# Stepwise mutation of a nanobody against an Alteromonadales acylphosphatase

Target acylphosphatase: MSERTLKAIVAGRVQGVFYRASVKQVAEQLGISGYAKNLANGEVEVEATGQDLKLIKFTEFLEQGPSKAEVEKVSWDYIQTKQFNGFEVQ

Starting nanobody (VHH, 118 residues): QWQLVESGGGLVQAGGSLRLSCTASGFTVSNFYMGWYRQTAGNEREWVAFITLSGKTYYADSVKGRFTISRDNAKNTVYLQMNSLKPEDTAVYYCAALDNTERNKEHWGQGTPVTVSS

Folding the sequences together gives this model.
Amino acid sequence: MSERTLKAIVAGRVQGVFYRASVKQVAEQLGISGYAKNLANGEVEVEATGQDLKLIKFTEFLEQGPSKAEVEKVSWDYIQTKQFNGFEVQ
Amino acid sequence: QWQLVESGGGLVQAGGSLRLSCTASGFTVSNFYMGWYRQTAGNEREWVAFITLSGKTYYADSVKGRFTISRDNAKNTVYLQMNSLKPEDTAVYYCAALDNTERNKEHWGQGTPVTVSS
């Protein structure tokens, strides 16, 4: 089964609430590689490579976030497949 | 044990409709991320439609507006309603389930073939 890469932008109260660390933990449990990066505008950028159904479960976590986050919107699309070494907080 | 059984595949003329069913045993479909995939000869399995635990649905661009995924919890069954079928939809269709635990265990059906003739 081939892997795919998605790119997501997460809006809301998502910085300073352990969002990226929680995303990394879930990604590792799903075998997903990529990164989660704080943007200057307060959003979080995520690129994630993994198997299709596991990526969908991952996007559900992006929408939920950890208990202290208030996720308002997740916008994502598939992009050209990329390879990553593990999942990093950036 | 845990099982997914697809049914409803067959031969249909272009422009026609089919409804695929995926009935689960050993687990409750509403507790899983459920999806449909398809595979044509010589190609990798591609996703078609997903339904999440909350009932949110996702579709591949090639099937948007023509296919609908749904869930009937009383029958422990997930459906794929396929309308306006095209010869390009010819494939073996697979049901898949992903659990909602840290184990992330996948379950797959055996597949049901669909042939769309022109």
């Amino acid at each position: 089964m081939s892997e795919r890469t998605l790119k997501a932008i997460v809006a809301g109260r998502v910085q300073g609430v352990f969002y990226r660390a929680s995303v990394k933990q879930v990604a590792e449990q799903l075998g997903i590689s990529g990164y989660a990066k704080n943007l200057a505008n307060g959003e979080v950028e995520v690129e994630a490579t993994g198997q299709d159904l596991k990526l969908i479960k991952f996007t559900e976590f992006l929408e939920q976030g950890p208990s202290k986050a208030e996720v308002e919107k997740v916008s994502w699309d598939y992009i050209q497949t990329k390879q990553f070494n593990g999942f990093e907080v950036q | 044990q845990w099982q997914l059984v697809e049914s409803g595949g067959g031969l249909v003329q272009a422009g026609g409709s089919l409804r695929l069913s995926c009935t689960a045993s050993g687990f409750t479909v509403s507790n899983f991320y459920m999806g449909w995939y398809r595979q044509t000869a010589g190609n990798e399995r591609e996703w078609v439609a997903f339904i999440t635990l909350s009932g949110k649905t996702y579709y591949a661009d090639s099937v948007k507006g023509r296919f609908t995924i749904s869930r009937d919890n009383a029958k422990n069954t997930v459906y794929l309603q396929m309308n306006s079928l095209k010869p390009e939809d010819t494939a073996v269709y697979y049901c898949a389930a992903l659990d909602n635990t840290e184990r992330n265990k996948e379950h797959w059906g055996q597949g049901t073939p669909v042939t769309v003739s022109s």

The site centred on a target helix bearing hydrophobic Leu53 and Ile56 among charged Asp52, Lys54, Lys57, Glu60 and Glu63. Around it lay Gln29 and Leu30 on another helix, Arg4, Trp76 and Tyr78 on strands, and the N-terminal Met1 and Ser2. Residues are numbered sequentially along each chain, without an antibody numbering scheme.

All structures and binding outcomes were computational estimates, and none was measured. Each step mutated the best design so far, called the template, and was compared with it.

## Step 1: Y33W+A96L

Binder Tyr33 in CDR1 lay against target Lys57 and Glu60, while Ala96 in CDR3 grazed target Leu53. With both enlarged, predicted binding was greatly reduced and the template was retained. No reliable pose emerged. Crowding against the helix was plausible, but could have come from either mutation.

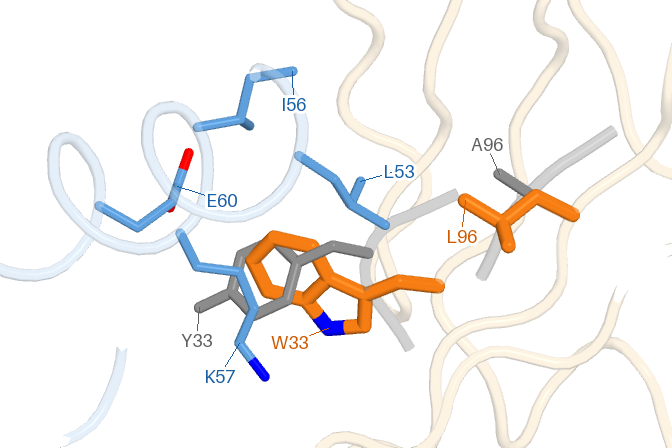
Y33W+A96L near target Leu53, Ile56, Lys57 and Glu60, with old side chains in gray, new ones in orange and target residues in blue. Dashes in these pictures mark polar contacts in a single prediction; the description keeps to bonds found in a majority of the models.

## Step 2: Y33N

A small amide replaced the binder's Tyr33 ring over target Lys57 and Glu60. Computed binding fell sharply, and the mutation was dropped. The complex could not be modelled with confidence, suggesting that asparagine was too short to cover those long side chains.

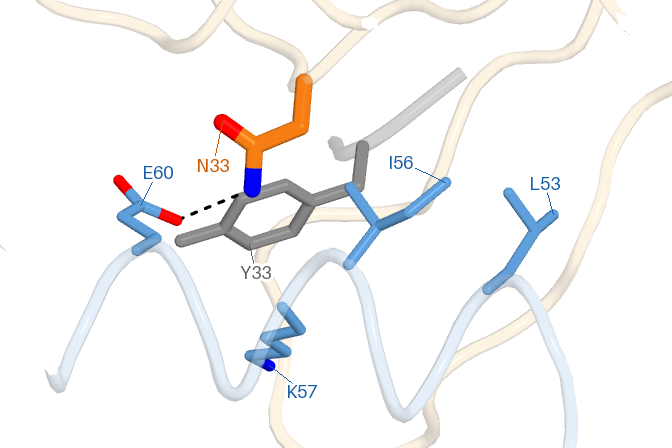
Y33N beside target Leu53, Ile56, Lys57 and Glu60.

## Step 3: Y58N+E106M

Binder Tyr58 in CDR2 rested on target Ile56 and Trp76, and Glu106 in CDR3 on target Lys54. Predicted binding was essentially unchanged, so the template stayed. Asn58 only brushed target Trp76, while binder Met106 and Tyr33 both gained contact with target Leu53. New hydrophobic packing may have offset the lost ring.

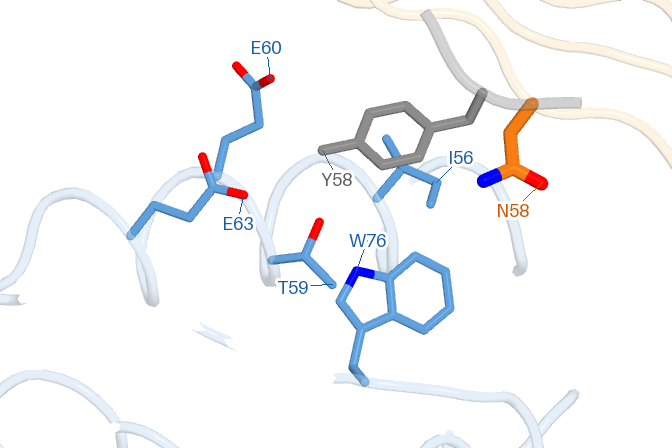
Y58N among target Ile56, Glu60, Glu63 and Trp76.

## Step 4: M34F

Binder Met34 in CDR1 had no persistent contact with the target. The phenylalanine variant was more likely to bind, by the model, and became the template. Phe34 made only marginal contact with target Leu53, too little to explain the gain. This position usually faces the nanobody core, so the ring may have helped position CDR1.

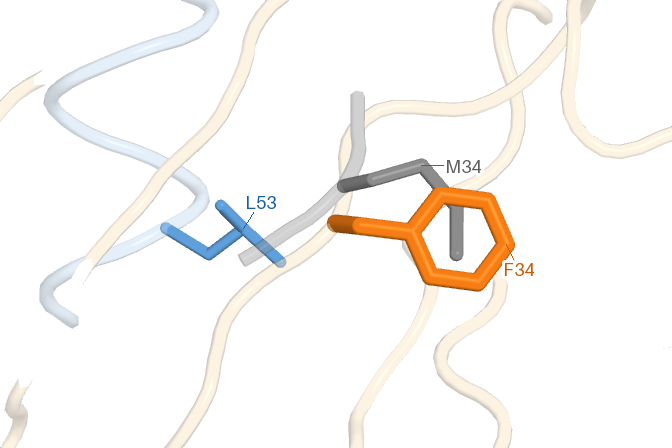
M34F with target Leu53.

## Step 5: F34M+D99E

Binder Phe34, at the edge of target Leu53, reverted to methionine, and Asp99 in CDR3, whose backbone hydrogen-bonded to target Lys57, was lengthened. Computed binding went down, and neither mutation was kept. Glu99 preserved the backbone bond, but binder Ser54 lost a hydrogen bond to target Glu60. Undoing the previous gain could account for the decline, although Glu99 may have contributed.

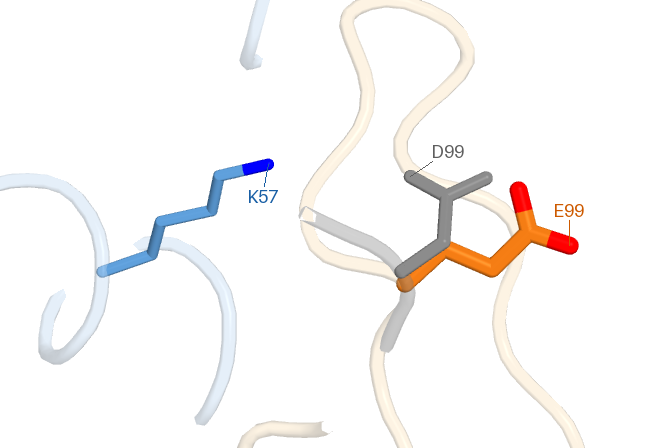
D99E with target Lys57.

## Step 6: D99E+N104D

Binder Asn104 in CDR3 touched target Leu30 and hydrogen-bonded to the target's Gln29 backbone and Lys57, which also engaged the backbone of binder Asp99. The double mutant was far less likely to bind, by the model, and was discarded. It gave no dependable pose. Aspartate lacks the hydrogen-bond donor of asparagine and may have broken the link to Gln29, though its effect was not isolated.

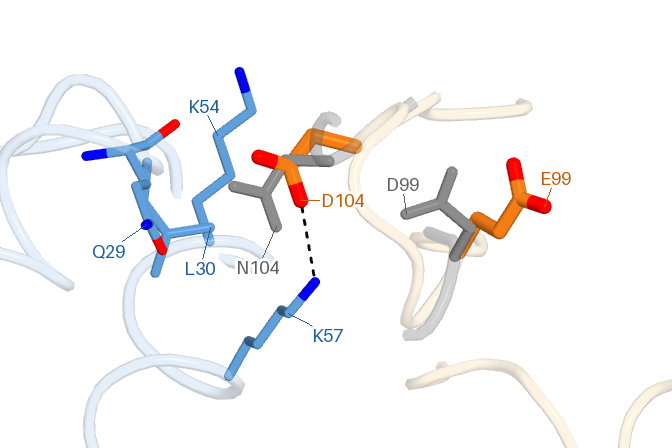
D99E+N104D near target Gln29, Leu30, Lys54 and Lys57.

## Step 7: N104F

Binder Asn104, which linked target Gln29, Leu30 and Lys57, became phenylalanine. Predicted binding dropped steeply, leaving the template as it was. The nanobody could not be placed with confidence, probably because the ring added bulk and could not reproduce the amide's hydrogen bonds.

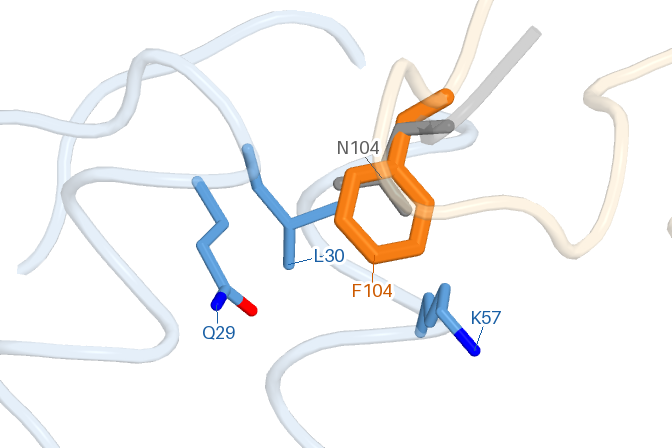
N104F beside target Gln29, Leu30 and Lys57.

## Step 8: E102P

Binder Glu102 in CDR3 leaned on target Gln29. With proline there, computed binding held about level, and the mutation was not adopted. Pro102 scarcely reached Gln29, suggesting that this contact mattered little and that the loop tolerated a stiffer backbone.

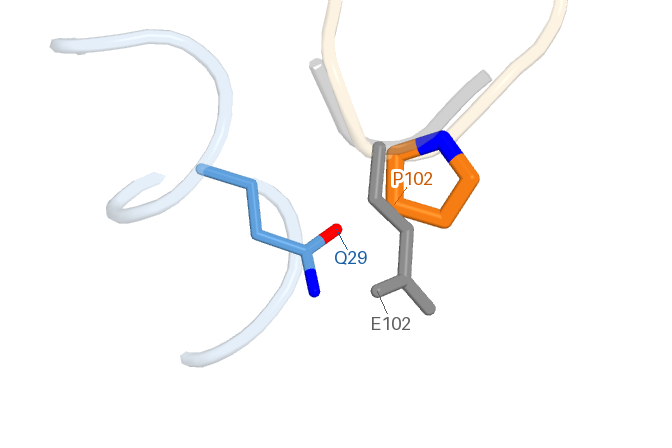
E102P with target Gln29.

## Step 9: Y33N+N100D

In this template, binder Tyr33 covered target Leu53, Lys57 and Glu60 and hydrogen-bonded to Glu60, while binder Asn100 skimmed Lys57. The pair greatly reduced predicted binding and was set aside. No convincing pose was found. As in step 2, losing the tyrosine was probably sufficient, leaving the effect of Asp100 unknown.

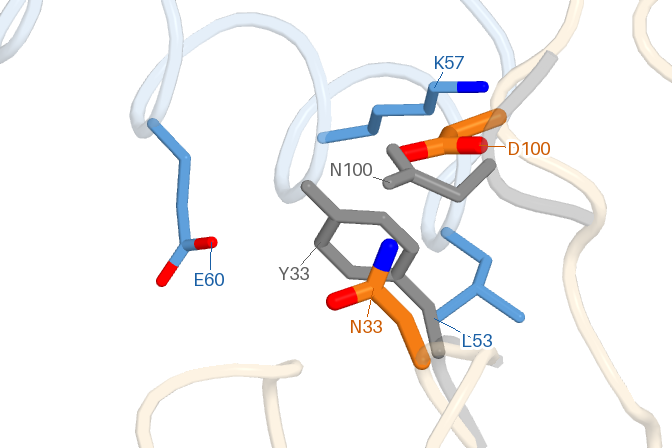
Y33N+N100D laid onto the template's pose, with target Leu53, Lys57 and Glu60.

## Step 10: F50D+E102P

Binder Phe50 in CDR2 sat against target Asp52, Leu53 and Ile56, and binder Glu102 against target Gln29. Computed binding went up, and both mutations entered the template.

Asp50 still touched Ile56 but lay near the like-charged Asp52, normally an unfavorable pairing. Pro102 had no stable contact, and binder Glu106 left target Lys54. However, binder Tyr37 gained a hydrogen bond to target Asp52, and binder Thr52 reached target Ile56. Because E102P alone had been neutral, F50D was the likelier cause, perhaps because a smaller side chain let its neighbors approach the helix.

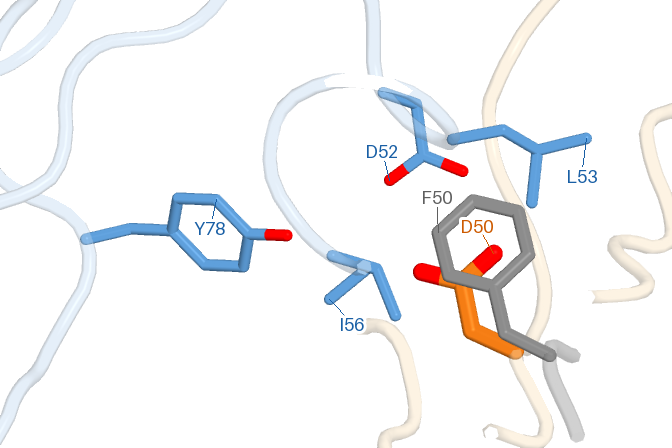
F50D among target Asp52, Leu53, Ile56 and Tyr78.

## Step 11: A97F+N104S

Binder Ala97 in CDR3 lightly touched target Leu53, and binder Asn104 bridged target Gln29, Leu30 and Lys57. By the model, the variant was much less likely to bind, and it was rejected. Its pose was uncertain. Serine may have been too short to bridge those residues, or phenylalanine too large to fit.

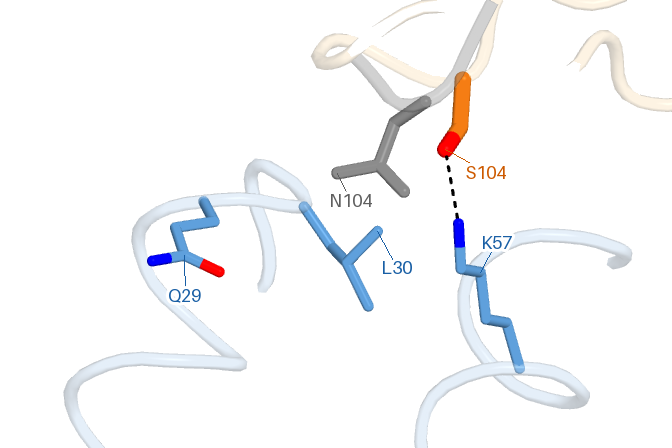
N104S beside target Gln29, Leu30 and Lys57.

## Step 12: Y33D+T52E

Binder Tyr33 contacted target Lys57 and Glu60, while Thr52 in CDR2 touched target Ile56 and hydrogen-bonded to Glu60. Predicted binding fell far below that of the template, which was kept. No trustworthy pose resulted. Repulsion between the new carboxylates and Glu60 may have compounded the loss of the ring.

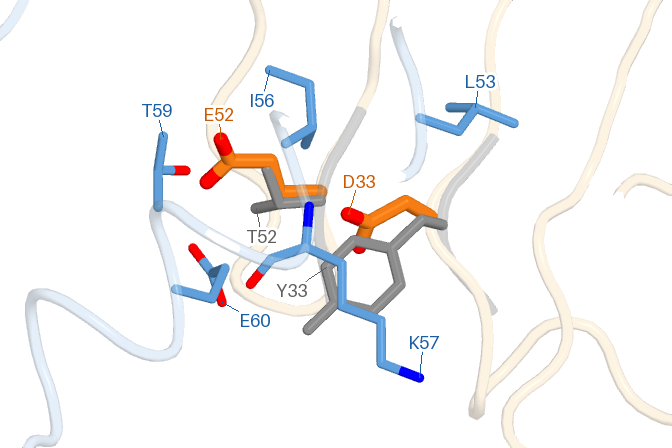
Y33D+T52E laid onto the template's pose, with target Leu53, Ile56, Lys57 and Glu60.

## Step 13: G35F+L98W

Binder Gly35 in CDR1 just reached target Leu53, and Leu98 in CDR3 nestled among target Leu53, Lys54 and Lys57. Computed binding went down markedly, and the pair was abandoned. The model settled on no clear pose, possibly because one or both rings overfilled the space around Leu53.

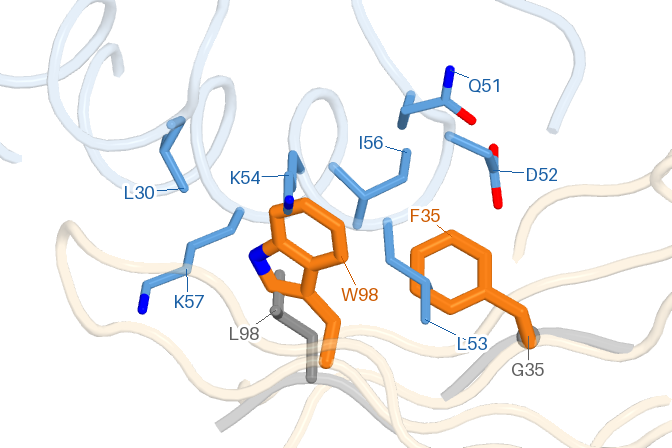
G35F+L98W laid onto the template's pose, with target residues including Leu53, Lys54 and Lys57.

## Step 14: T28A+K105L

Neither binder Thr28 in CDR1 nor Lys105 in CDR3 consistently touched the target. Predicted binding was improved, and the double mutant became the template. Ala28 and Leu105 also made no lasting contact, so the contacts did not explain the gain. Altered loop conformation or removal of a positive charge may have helped.

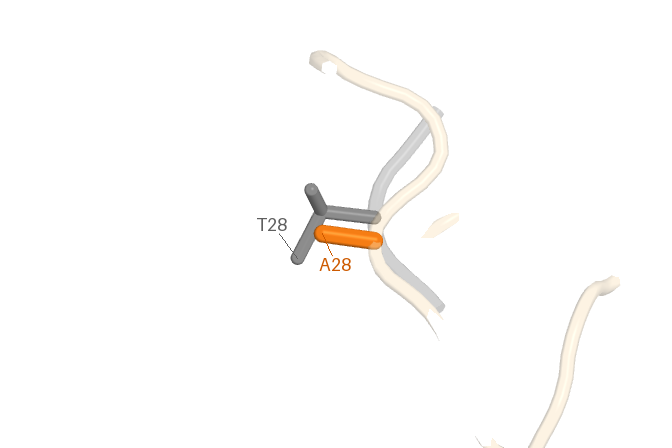
T28A, with no target residue close enough to be drawn.

## Step 15: L98W+N104M

Binder Leu98 lay against target Leu53, Lys54 and Lys57, and binder Asn104 engaged target Gln29, Leu30 and Lys57. Replacing both caused a large loss in computed binding, and the template stood. No reliable pose was obtained. Excess bulk at position 98 and lost hydrogen bonds at position 104 were both plausible causes.

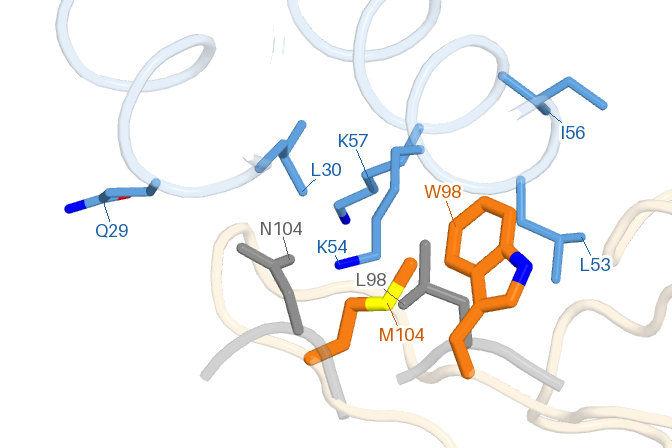
L98W+N104M near target Gln29, Leu30, Leu53, Lys54 and Lys57.

## Step 16: D50F+T101D

Binder Asp50 touched target Ile56 close to target Asp52, and the backbone of Thr101 in CDR3 hydrogen-bonded to target Lys57. Predicted binding was strongly reduced, and neither mutation was carried forward.

Asp101 kept the backbone bond, Phe50 regained its earlier packing, and binder Glu106 returned to target Lys54. However, binder Tyr37 lost its hydrogen bond to target Asp52, binder Thr52 left target Ile56, and binder Asp99 lost its salt bridge to target Lys57. This reversal of the step 10 contacts supported a preference for a small residue at position 50, although Asp101 may also have disturbed CDR3.

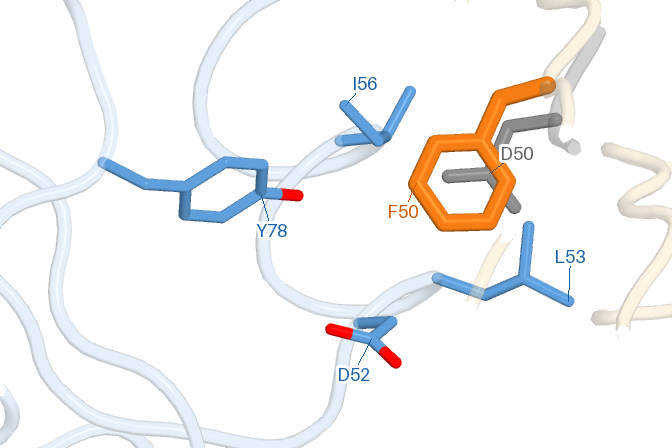
D50F among target Asp52, Leu53, Ile56 and Tyr78.

## Step 17: D50K

Binder Asp50, beside target Asp52 and Ile56, was given the opposite charge. The variant was far less likely to bind, by the model, and was not kept. Yet Lys50 formed a salt bridge with target Asp52, hydrogen-bonded to target Tyr78 and touched target Leu53 and Ile56. These contacts did not explain the loss, which may have reflected the cost of confining a long, charged side chain.

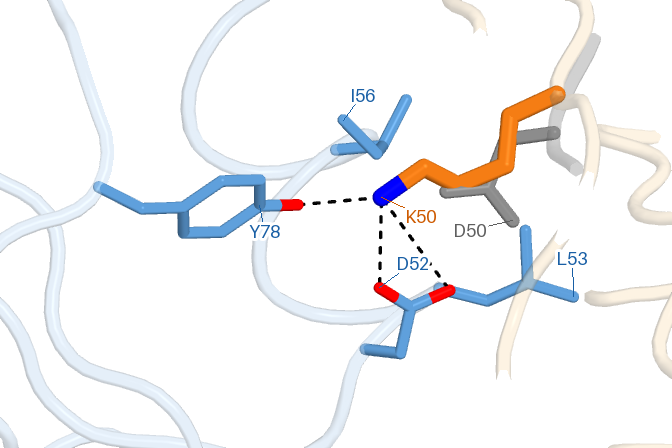
D50K among target Asp52, Leu53, Ile56 and Tyr78.

## Step 18: N104Y

Tyrosine replaced binder Asn104, which touched target Leu30 and hydrogen-bonded to target Gln29 and Lys57. Computed binding declined steeply, and the template was retained. Tyr104 lay against the same residues without the hydrogen bonds. Target Lys57 also lost its salt bridge to binder Asp99 and its bond to the backbone of binder Thr101, suggesting that Asn104 had organized the loop around this lysine.

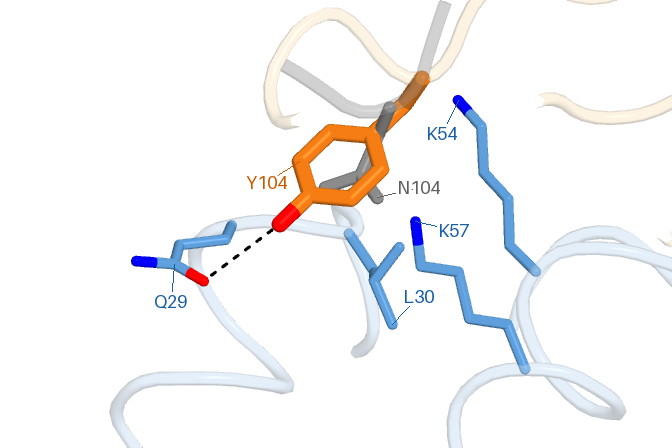
N104Y near target Gln29, Leu30, Lys54 and Lys57.

## Final design: T28A+M34F+F50D+E102P+K105L

The template from step 14 was the best design, with predicted binding greatly improved over the start and a confidently modelled interface.

Final sequence: QWQLVESGGGLVQAGGSLRLSCTASGFAVSNFYFGWYRQTAGNEREWVADITLSGKTYYADSVKGRFTISRDNAKNTVYLQMNSLKPEDTAVYYCAALDNTPRNLEHWGQGTPVTVSS

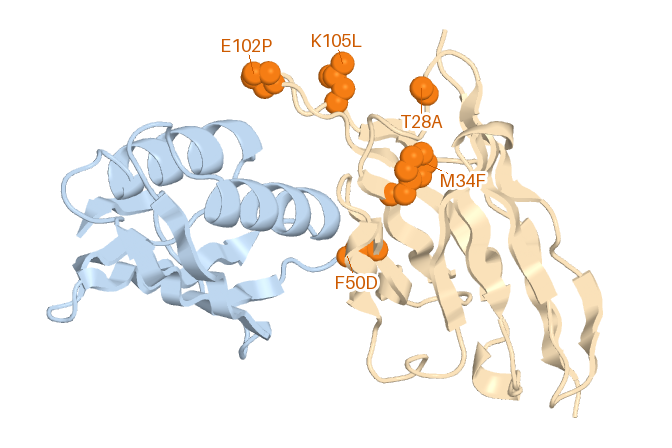
The final complex, with the target in pale blue, the binder in pale orange and side chains that differ from the start as orange spheres.

## What the predictions favored

The predictions favored a binder that surrounded target Lys57. Binder Tyr33 and Leu98 flanked it, Asp99 supplied a salt bridge, and the backbones of Asp99 and Thr101 accepted hydrogen bonds. Binder Asn104 tied this network to the backbone of target Gln29. Single mutations most clearly supported tyrosine at position 33 and the compact amide of asparagine at 104, and every variant altering either fared far worse in the model.

Along the rest of the helix, small polar binder residues Thr52 and Ser54 met target Glu60, and binder Lys56 paired with target Glu63. Binder position 50 favored the short aspartate over lysine and probably phenylalanine, despite the nearby like charge. Binder Tyr58 covered target Ile56 and Trp76 but was replaceable alongside E106M. Framework Tyr37, Glu44 and Trp47 together contacted the target's N terminus, Asp52 and Tyr78, although they were never varied. Binder Phe34 and the T28A+K105L pair appeared to help indirectly.

The predictions disfavored aromatic rings at binder position 104 and, on evidence from paired mutations only, added bulk at binder positions 35 and 96 to 98 or new acids facing target Glu60. Even a new salt bridge, as made by binder Lys50, did not ensure better computed binding.